# Fitting a nanobody to an acidic site on a Micrococcales permease

This site on a permease from Micrococcales posed a mixed chemical problem. Its loops and strands placed aspartates and glutamates beside tyrosines and aliphatic side chains, so a binder had to cover nonpolar surface while accommodating charges that are costly to remove from water.

Target sequence: MFDQAAVRITASTGLTLEFEQSFPYGPDDPYVSGMLVRAVGDHLQVEQRIILSLGSGGLSAFLYGLYDEFRGWAGERTWQSLEDELRVVARHDGHVHLRWEVTNRPYDDDSWTFSTTTHHGAGEDLRRIADAFHALLDTST

Starting nanobody: QVQLQESGGGLVQPGGSLRLSCAASGSVSSFALTGWYRQPPGKQREWVATILRDGELLYADSVKGRFAISRDNAKNTVYLQMNDLKPEDTAVYYCNALFRRRYSWGQGTQVTVSS

All structures and outcomes here were computational predictions, untested by experiment. Each variant was compared with the parent sequence, meaning the best design at that point. Residues were numbered sequentially along each chain, without an antibody numbering scheme.

## 1. Thr34 to Val and Leu98 to Ile

The nanobody's Thr34, in CDR1, had no lasting target contact, while Leu98, in CDR3, rested against target Tyr25. The Val34/Ile98 variant was expected to show far stronger binding than the starting design, and it became the parent sequence.

Ile98 reached both Tyr25 and Val32 of the target, while Val34 stayed out of contact. Framework Tyr37 gained packing and a hydrogen bond with target Asp29, and framework Arg45 bonded to the backbone of target Asp28, although binder Leu58 left target Tyr31. The mutations may have reseated the nanobody against this acidic loop.

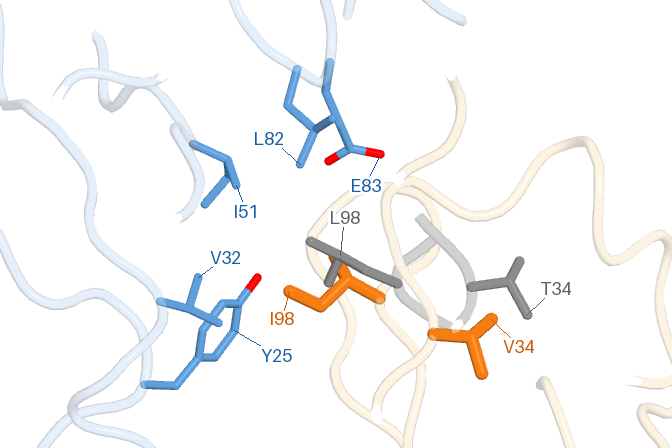
Leu98 to Ile and Thr34 to Val near target Tyr25 and Val32, with old side chains gray, new ones orange and target residues blue. The close-ups each come from a single predicted structure, whose polar contacts are dashed; the text goes by what most predictions agree on, which may be fewer bonds.

## 2. Ile98 to Leu

Ile98, which touched target Tyr25 and Val32, was returned to leucine with Val34 retained. This variant was predicted to associate less readily than the parent sequence.

Leu98 lost target Val32, and the framework bonds to target Asp28 and Asp29 disappeared. The reversal isolated a benefit of isoleucine, whose branch near the backbone probably fitted this surface better.

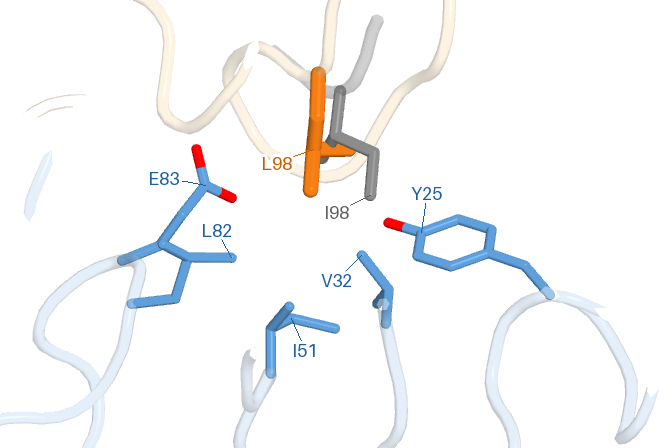
Ile98 to Leu beside target Tyr25, Val32 and Ile51.

## 3. Ile98 to Tyr and Tyr103 to Leu

In CDR3, Ile98 lay against target Tyr25 and Val32, while Tyr103 touched target Tyr25 and hydrogen-bonded to target Asp29. The call for this pair was that predicted binding fell sharply.

The variant could not be placed reliably on the target. Crowding at position 98 or loss of the hydroxyl at 103 could have been responsible.

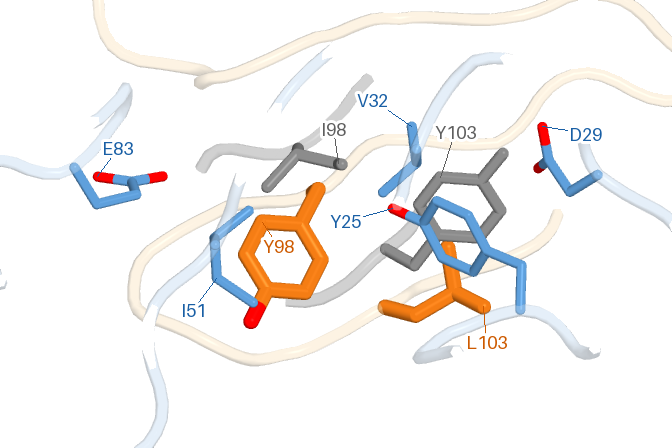
Ile98 to Tyr and Tyr103 to Leu with target Tyr25, Asp29 and Val32.

## 4. Arg100 to Gly and Arg101 to Ser

Both CDR3 arginines bonded to target Glu83 through their backbones, and Arg100 leaned on target Tyr107. Arg101 also made a backbone hydrogen bond to target Tyr25, bonded to the target's Arg49 backbone, lay along its Ile51 and formed a salt bridge with its Glu85. As a variant of the parent sequence, Gly100/Ser101 was a much weaker binder in the prediction.

No dependable binding arrangement emerged. The short replacements presumably gave up packing and charge pairing, and glycine may have loosened the loop.

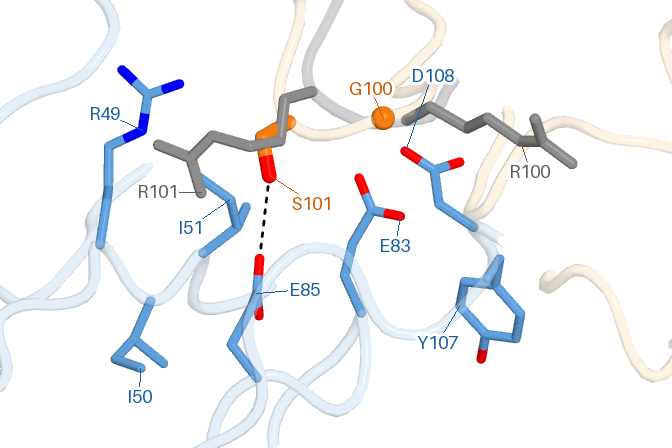
Arg100 to Gly and Arg101 to Ser with target Ile51, Glu83, Glu85 and Tyr107.

## 5. Ala32 to Gly

Ala32, in CDR1, nestled against target Leu82 and Glu83. The glycine variant was expected to bind far more weakly than the parent sequence.

Its position on the target was uncertain. Removing the methyl group may have both left a gap and made CDR1 more flexible.

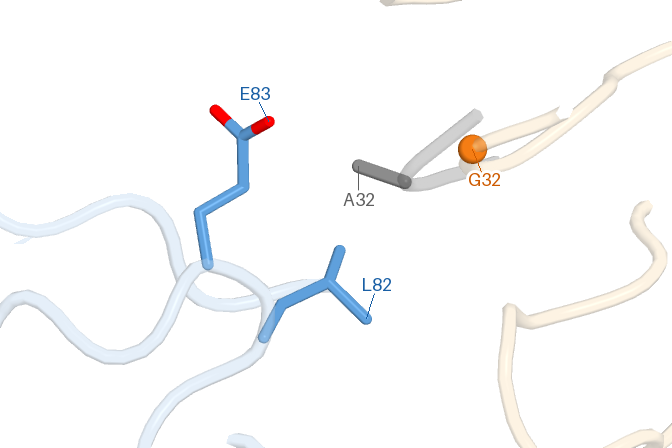
Ala32 to Gly, laid onto the parent's pose, beside target Leu82 and Glu83.

## 6. Arg101 to Trp

Tryptophan replaced the CDR3 arginine that engaged target Tyr25, Arg49, Ile51, Glu83 and Glu85. The variant was modelled as associating much less readily than the parent sequence.

Trp101 exchanged all those contacts for packing against target Arg105, and framework Arg45 lost its bond to target Asp28. The rigid, neutral ring apparently could not follow arginine's path.

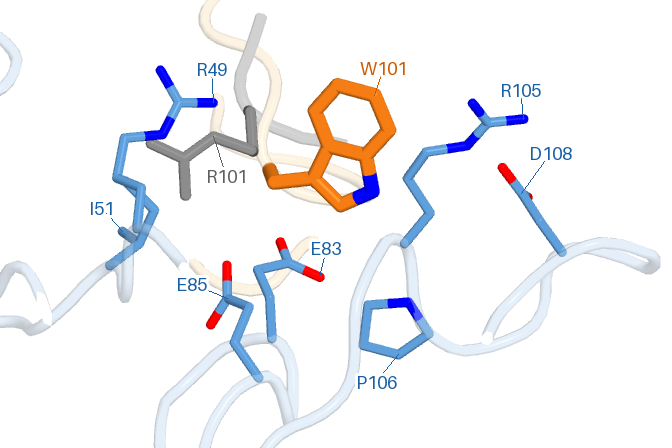
Arg101 to Trp among target Arg49, Ile51, Glu85 and Arg105.

## 7. Arg53 to Lys

Arg53, in CDR2, hydrogen-bonded to the backbone of target Leu82. For lysine, computed binding was about flat, and the parent sequence kept arginine.

Lys53 made no persistent target contact, suggesting that the hydrogen bond had contributed little.

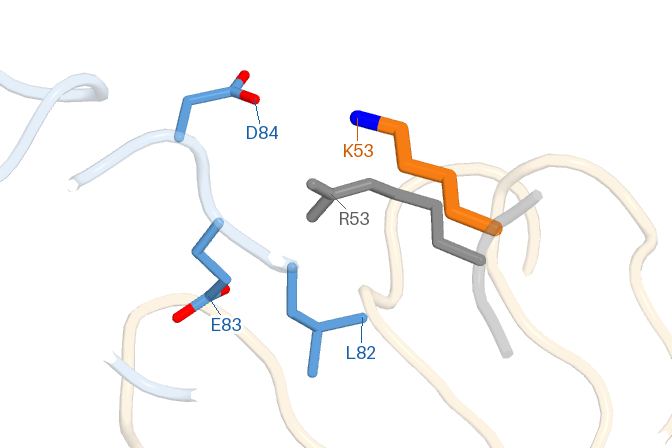
Arg53 to Lys near target Leu82, Glu83 and Asp84.

## 8. Ile98 to Leu and Phe99 to Leu

Ile98 contacted target Tyr25 and Val32, whereas its CDR3 neighbour Phe99 only grazed target Glu83. Relative to the parent sequence, the double leucine variant was a far weaker predicted binder.

Both positions kept their contacts, and binder Arg100 gained a salt bridge to target Asp108, but the framework bonds to target Asp28 and Asp29 were lost. The drop exceeded that for Ile98 to Leu alone, so Phe99 may have supported the loop's shape.

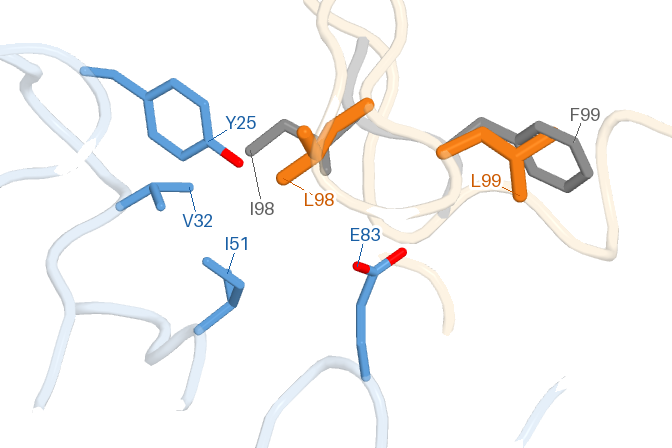
Ile98 to Leu and Phe99 to Leu with target Tyr25, Val32 and Glu83.

## 9. Arg101 to Ile

Arg101 combined packing against target Ile51 with hydrogen bonds and a salt bridge to target Glu85. The isoleucine variant was expected to show much weaker binding than the parent sequence.

No trustworthy complex resulted. A short hydrocarbon side chain probably lacked both the reach and the polar groups that this CDR3 position needed.

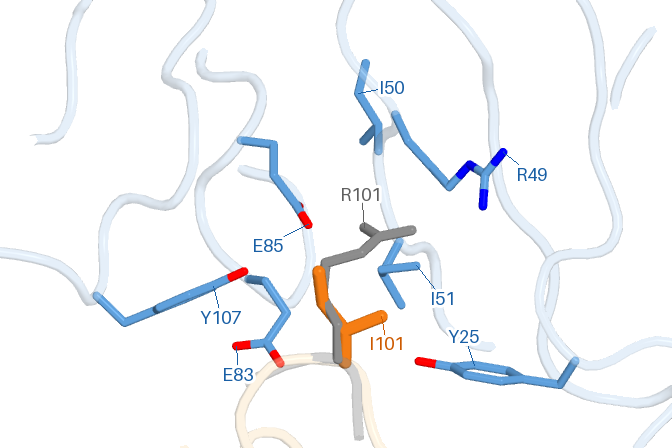
Arg101 to Ile near target Arg49, Ile51 and Glu85.

## 10. Asn96 to Tyr and Arg100 to Ile

In CDR3, Asn96 brushed target Asp29, while Arg100 touched target Tyr107 and bonded through its backbone to target Glu83. The variant was predicted to associate far less readily than the parent sequence.

Its binding geometry was unresolved. Added bulk at 96 and lost charge at 100 were both plausible causes, but could not be separated.

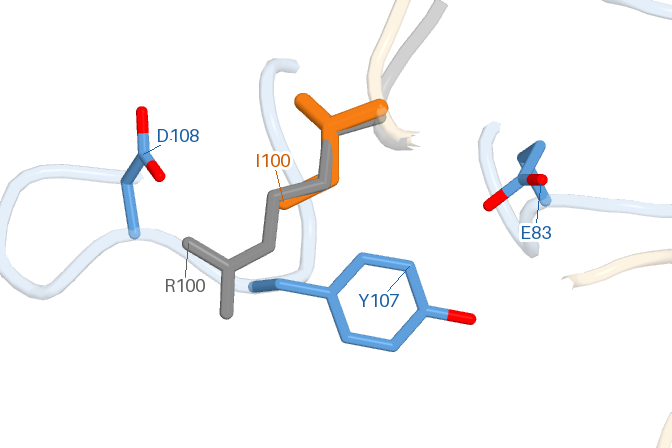
Arg100 to Ile with target Glu83, Tyr107 and Asp108.

## 11. Arg101 to His

Histidine replaced Arg101, the CDR3 partner of target Arg49, Ile51 and Glu85. The call here was that predicted binding went down.

His101 kept the backbone bonds to target Tyr25 and Glu83, touched target Ile51 and hydrogen-bonded to target Glu85. The salt bridge and the bond to target Arg49 were gone, and binder Leu58 left target Leu54. Partial mimicry of arginine may explain why histidine cost less than tryptophan or isoleucine.

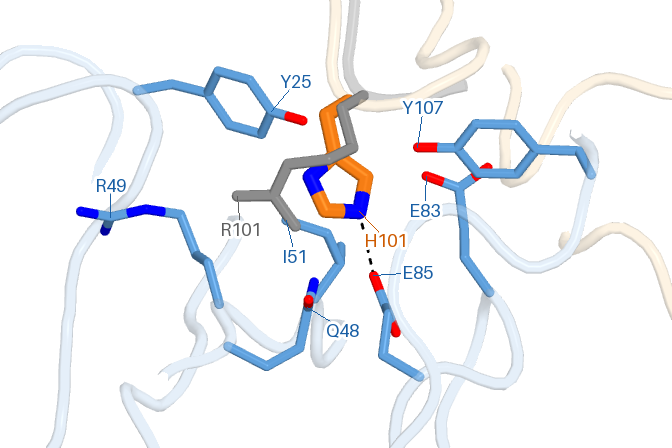
Arg101 to His among target Tyr25, Arg49, Ile51 and Glu85.

## 12. Leu58 to Ile and Tyr103 to Lys

Leu58, in CDR2, touched target Leu54, and Tyr103, in CDR3, lay against target Tyr25 and hydrogen-bonded to target Asp29. As a variant of the parent sequence, Ile58/Lys103 was a stronger predicted binder, and both mutations were carried forward.

Both positions kept their packing partners, and Lys103 formed a salt bridge with target Asp29. Framework Arg45 gained a salt bridge and framework Trp105 a hydrogen bond with target Asp28, while binder Arg53 paired with target Glu83. Better charge matching was a likely reason, although neither mutation was tested alone.

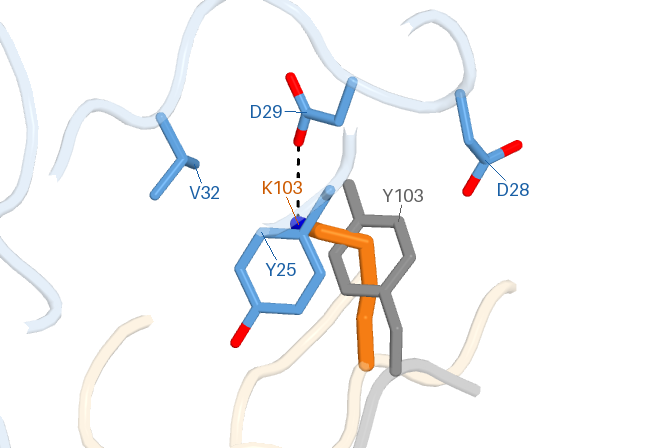
Tyr103 to Lys beside target Tyr25, Asp28 and Asp29.

## 13. Asn96 to Arg and Ile98 to Tyr

Within CDR3, Asn96 scarcely reached target Asp29, and Ile98 sat against target Tyr25 and Val32. The Arg96/Tyr98 variant was expected to bind far more weakly than the new parent sequence.

As with the earlier Tyr98 variant, no reliable placement was found. That pointed to an oversized ring at 98, without excluding harm from Arg96.

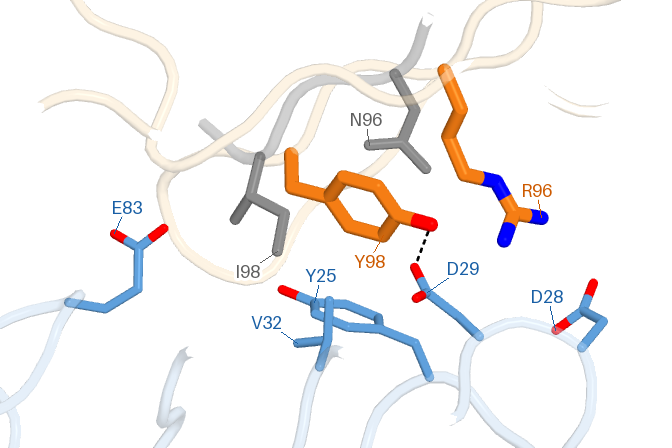
Asn96 to Arg and Ile98 to Tyr with target Tyr25, Asp29 and Val32.

## 14. Leu33 to Trp

Leu33, in CDR1, contacted target Leu82. The tryptophan variant was modelled as associating more readily than the parent sequence, which it replaced.

Trp33 spread across target Val32, Ser53, Leu54 and Leu82, and binder Asn96 gained a hydrogen bond to target Asp29. The broad indole probably covered a largely nonpolar patch that leucine had only partly filled.

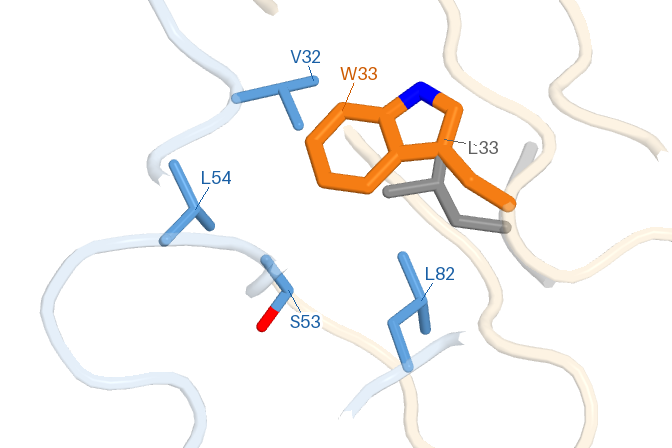
Leu33 to Trp with target Val32, Ser53, Leu54 and Leu82.

## 15. Ile58 to Val and Ile98 to His

Ile58, in CDR2, touched target Leu54, and Ile98, in CDR3, touched target Tyr25 and Val32. For this pair, computed binding was steeply down.

Val58 kept target Leu54 and added target Tyr31. His98 lost both partners and merely skimmed target Glu83, while binder Arg101 lost contact with target Tyr107. A polar ring in a nonpolar spot seemed the likelier cause, though it was not isolated.

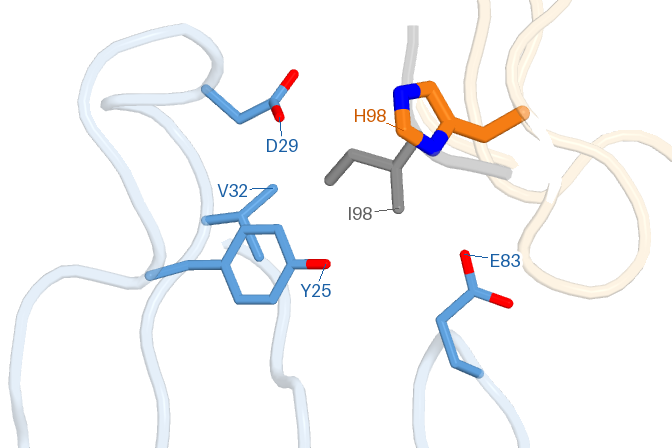
Ile98 to His near target Tyr25, Val32 and Glu83.

## 16. Trp33 to Gly and Ile98 to Leu

Trp33, in CDR1, covered target Val32, Ser53, Leu54 and Leu82, while Ile98 met target Tyr25 and Val32. Against the parent sequence, Gly33/Leu98 was a much weaker predicted binder.

Gly33 had no stable contact, although Leu98 kept both partners and binder Arg101 added packing against target Glu83. Binder Arg45 lost its bonds to target Asp28, and binder Arg53 its salt bridge to target Glu83. Removing the indole probably uncovered the patch, and leucine may again have shifted the framework.

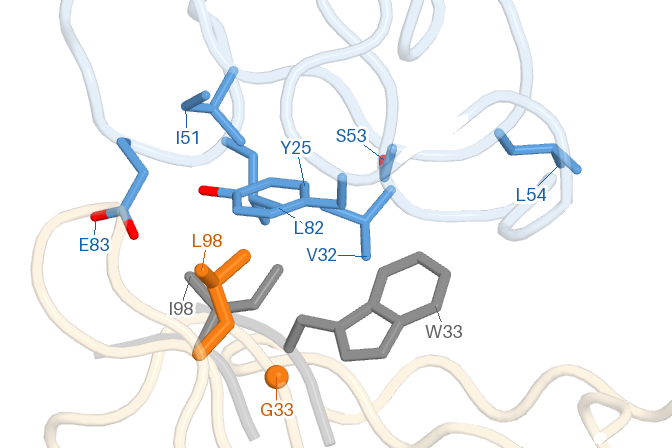
Trp33 to Gly and Ile98 to Leu with target Tyr25, Val32, Leu54 and Leu82.

## The resulting design and the target's preferences

Variant 14 was the best overall, with far stronger predicted binding than the start. It carried Leu33 to Trp, Thr34 to Val, Leu58 to Ile, Leu98 to Ile and Tyr103 to Lys.

Final sequence: QVQLQESGGGLVQPGGSLRLSCAASGSVSSFAWVGWYRQPPGKQREWVATILRDGELIYADSVKGRFAISRDNAKNTVYLQMNDLKPEDTAVYYCNAIFRRRKSWGQGTQVTVSS

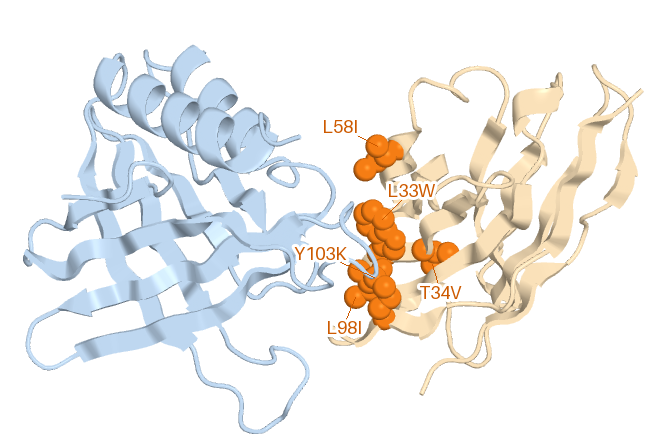
The whole final complex, with the target pale blue, the binder pale orange and side chains that differ from the start as orange spheres.

The predictions favored closely fitted nonpolar side chains on the binder: a broad Trp33 over target Val32, Leu54 and Leu82, a branched Ile98 against target Tyr25 and Val32, and a small Ala32 beside target Leu82. Around these they favored positive charges and hydrogen-bond donors, most clearly Arg101 facing target Glu85 and the Arg49 backbone. Binder Lys103, with framework Tyr37, Arg45 and Trp105, matched the target's Asp28 and Asp29, although its benefit was seen only together with Ile58. Binder position 53 tolerated lysine when tested.

The predictions disfavored glycine at binder position 32, leucine at 98 and every replacement tried for Arg101. Variants with rings at 98, larger residues at 96, glycine at 33, or replacements for Phe99 or Arg100 also fared poorly, though that evidence came only from paired mutations.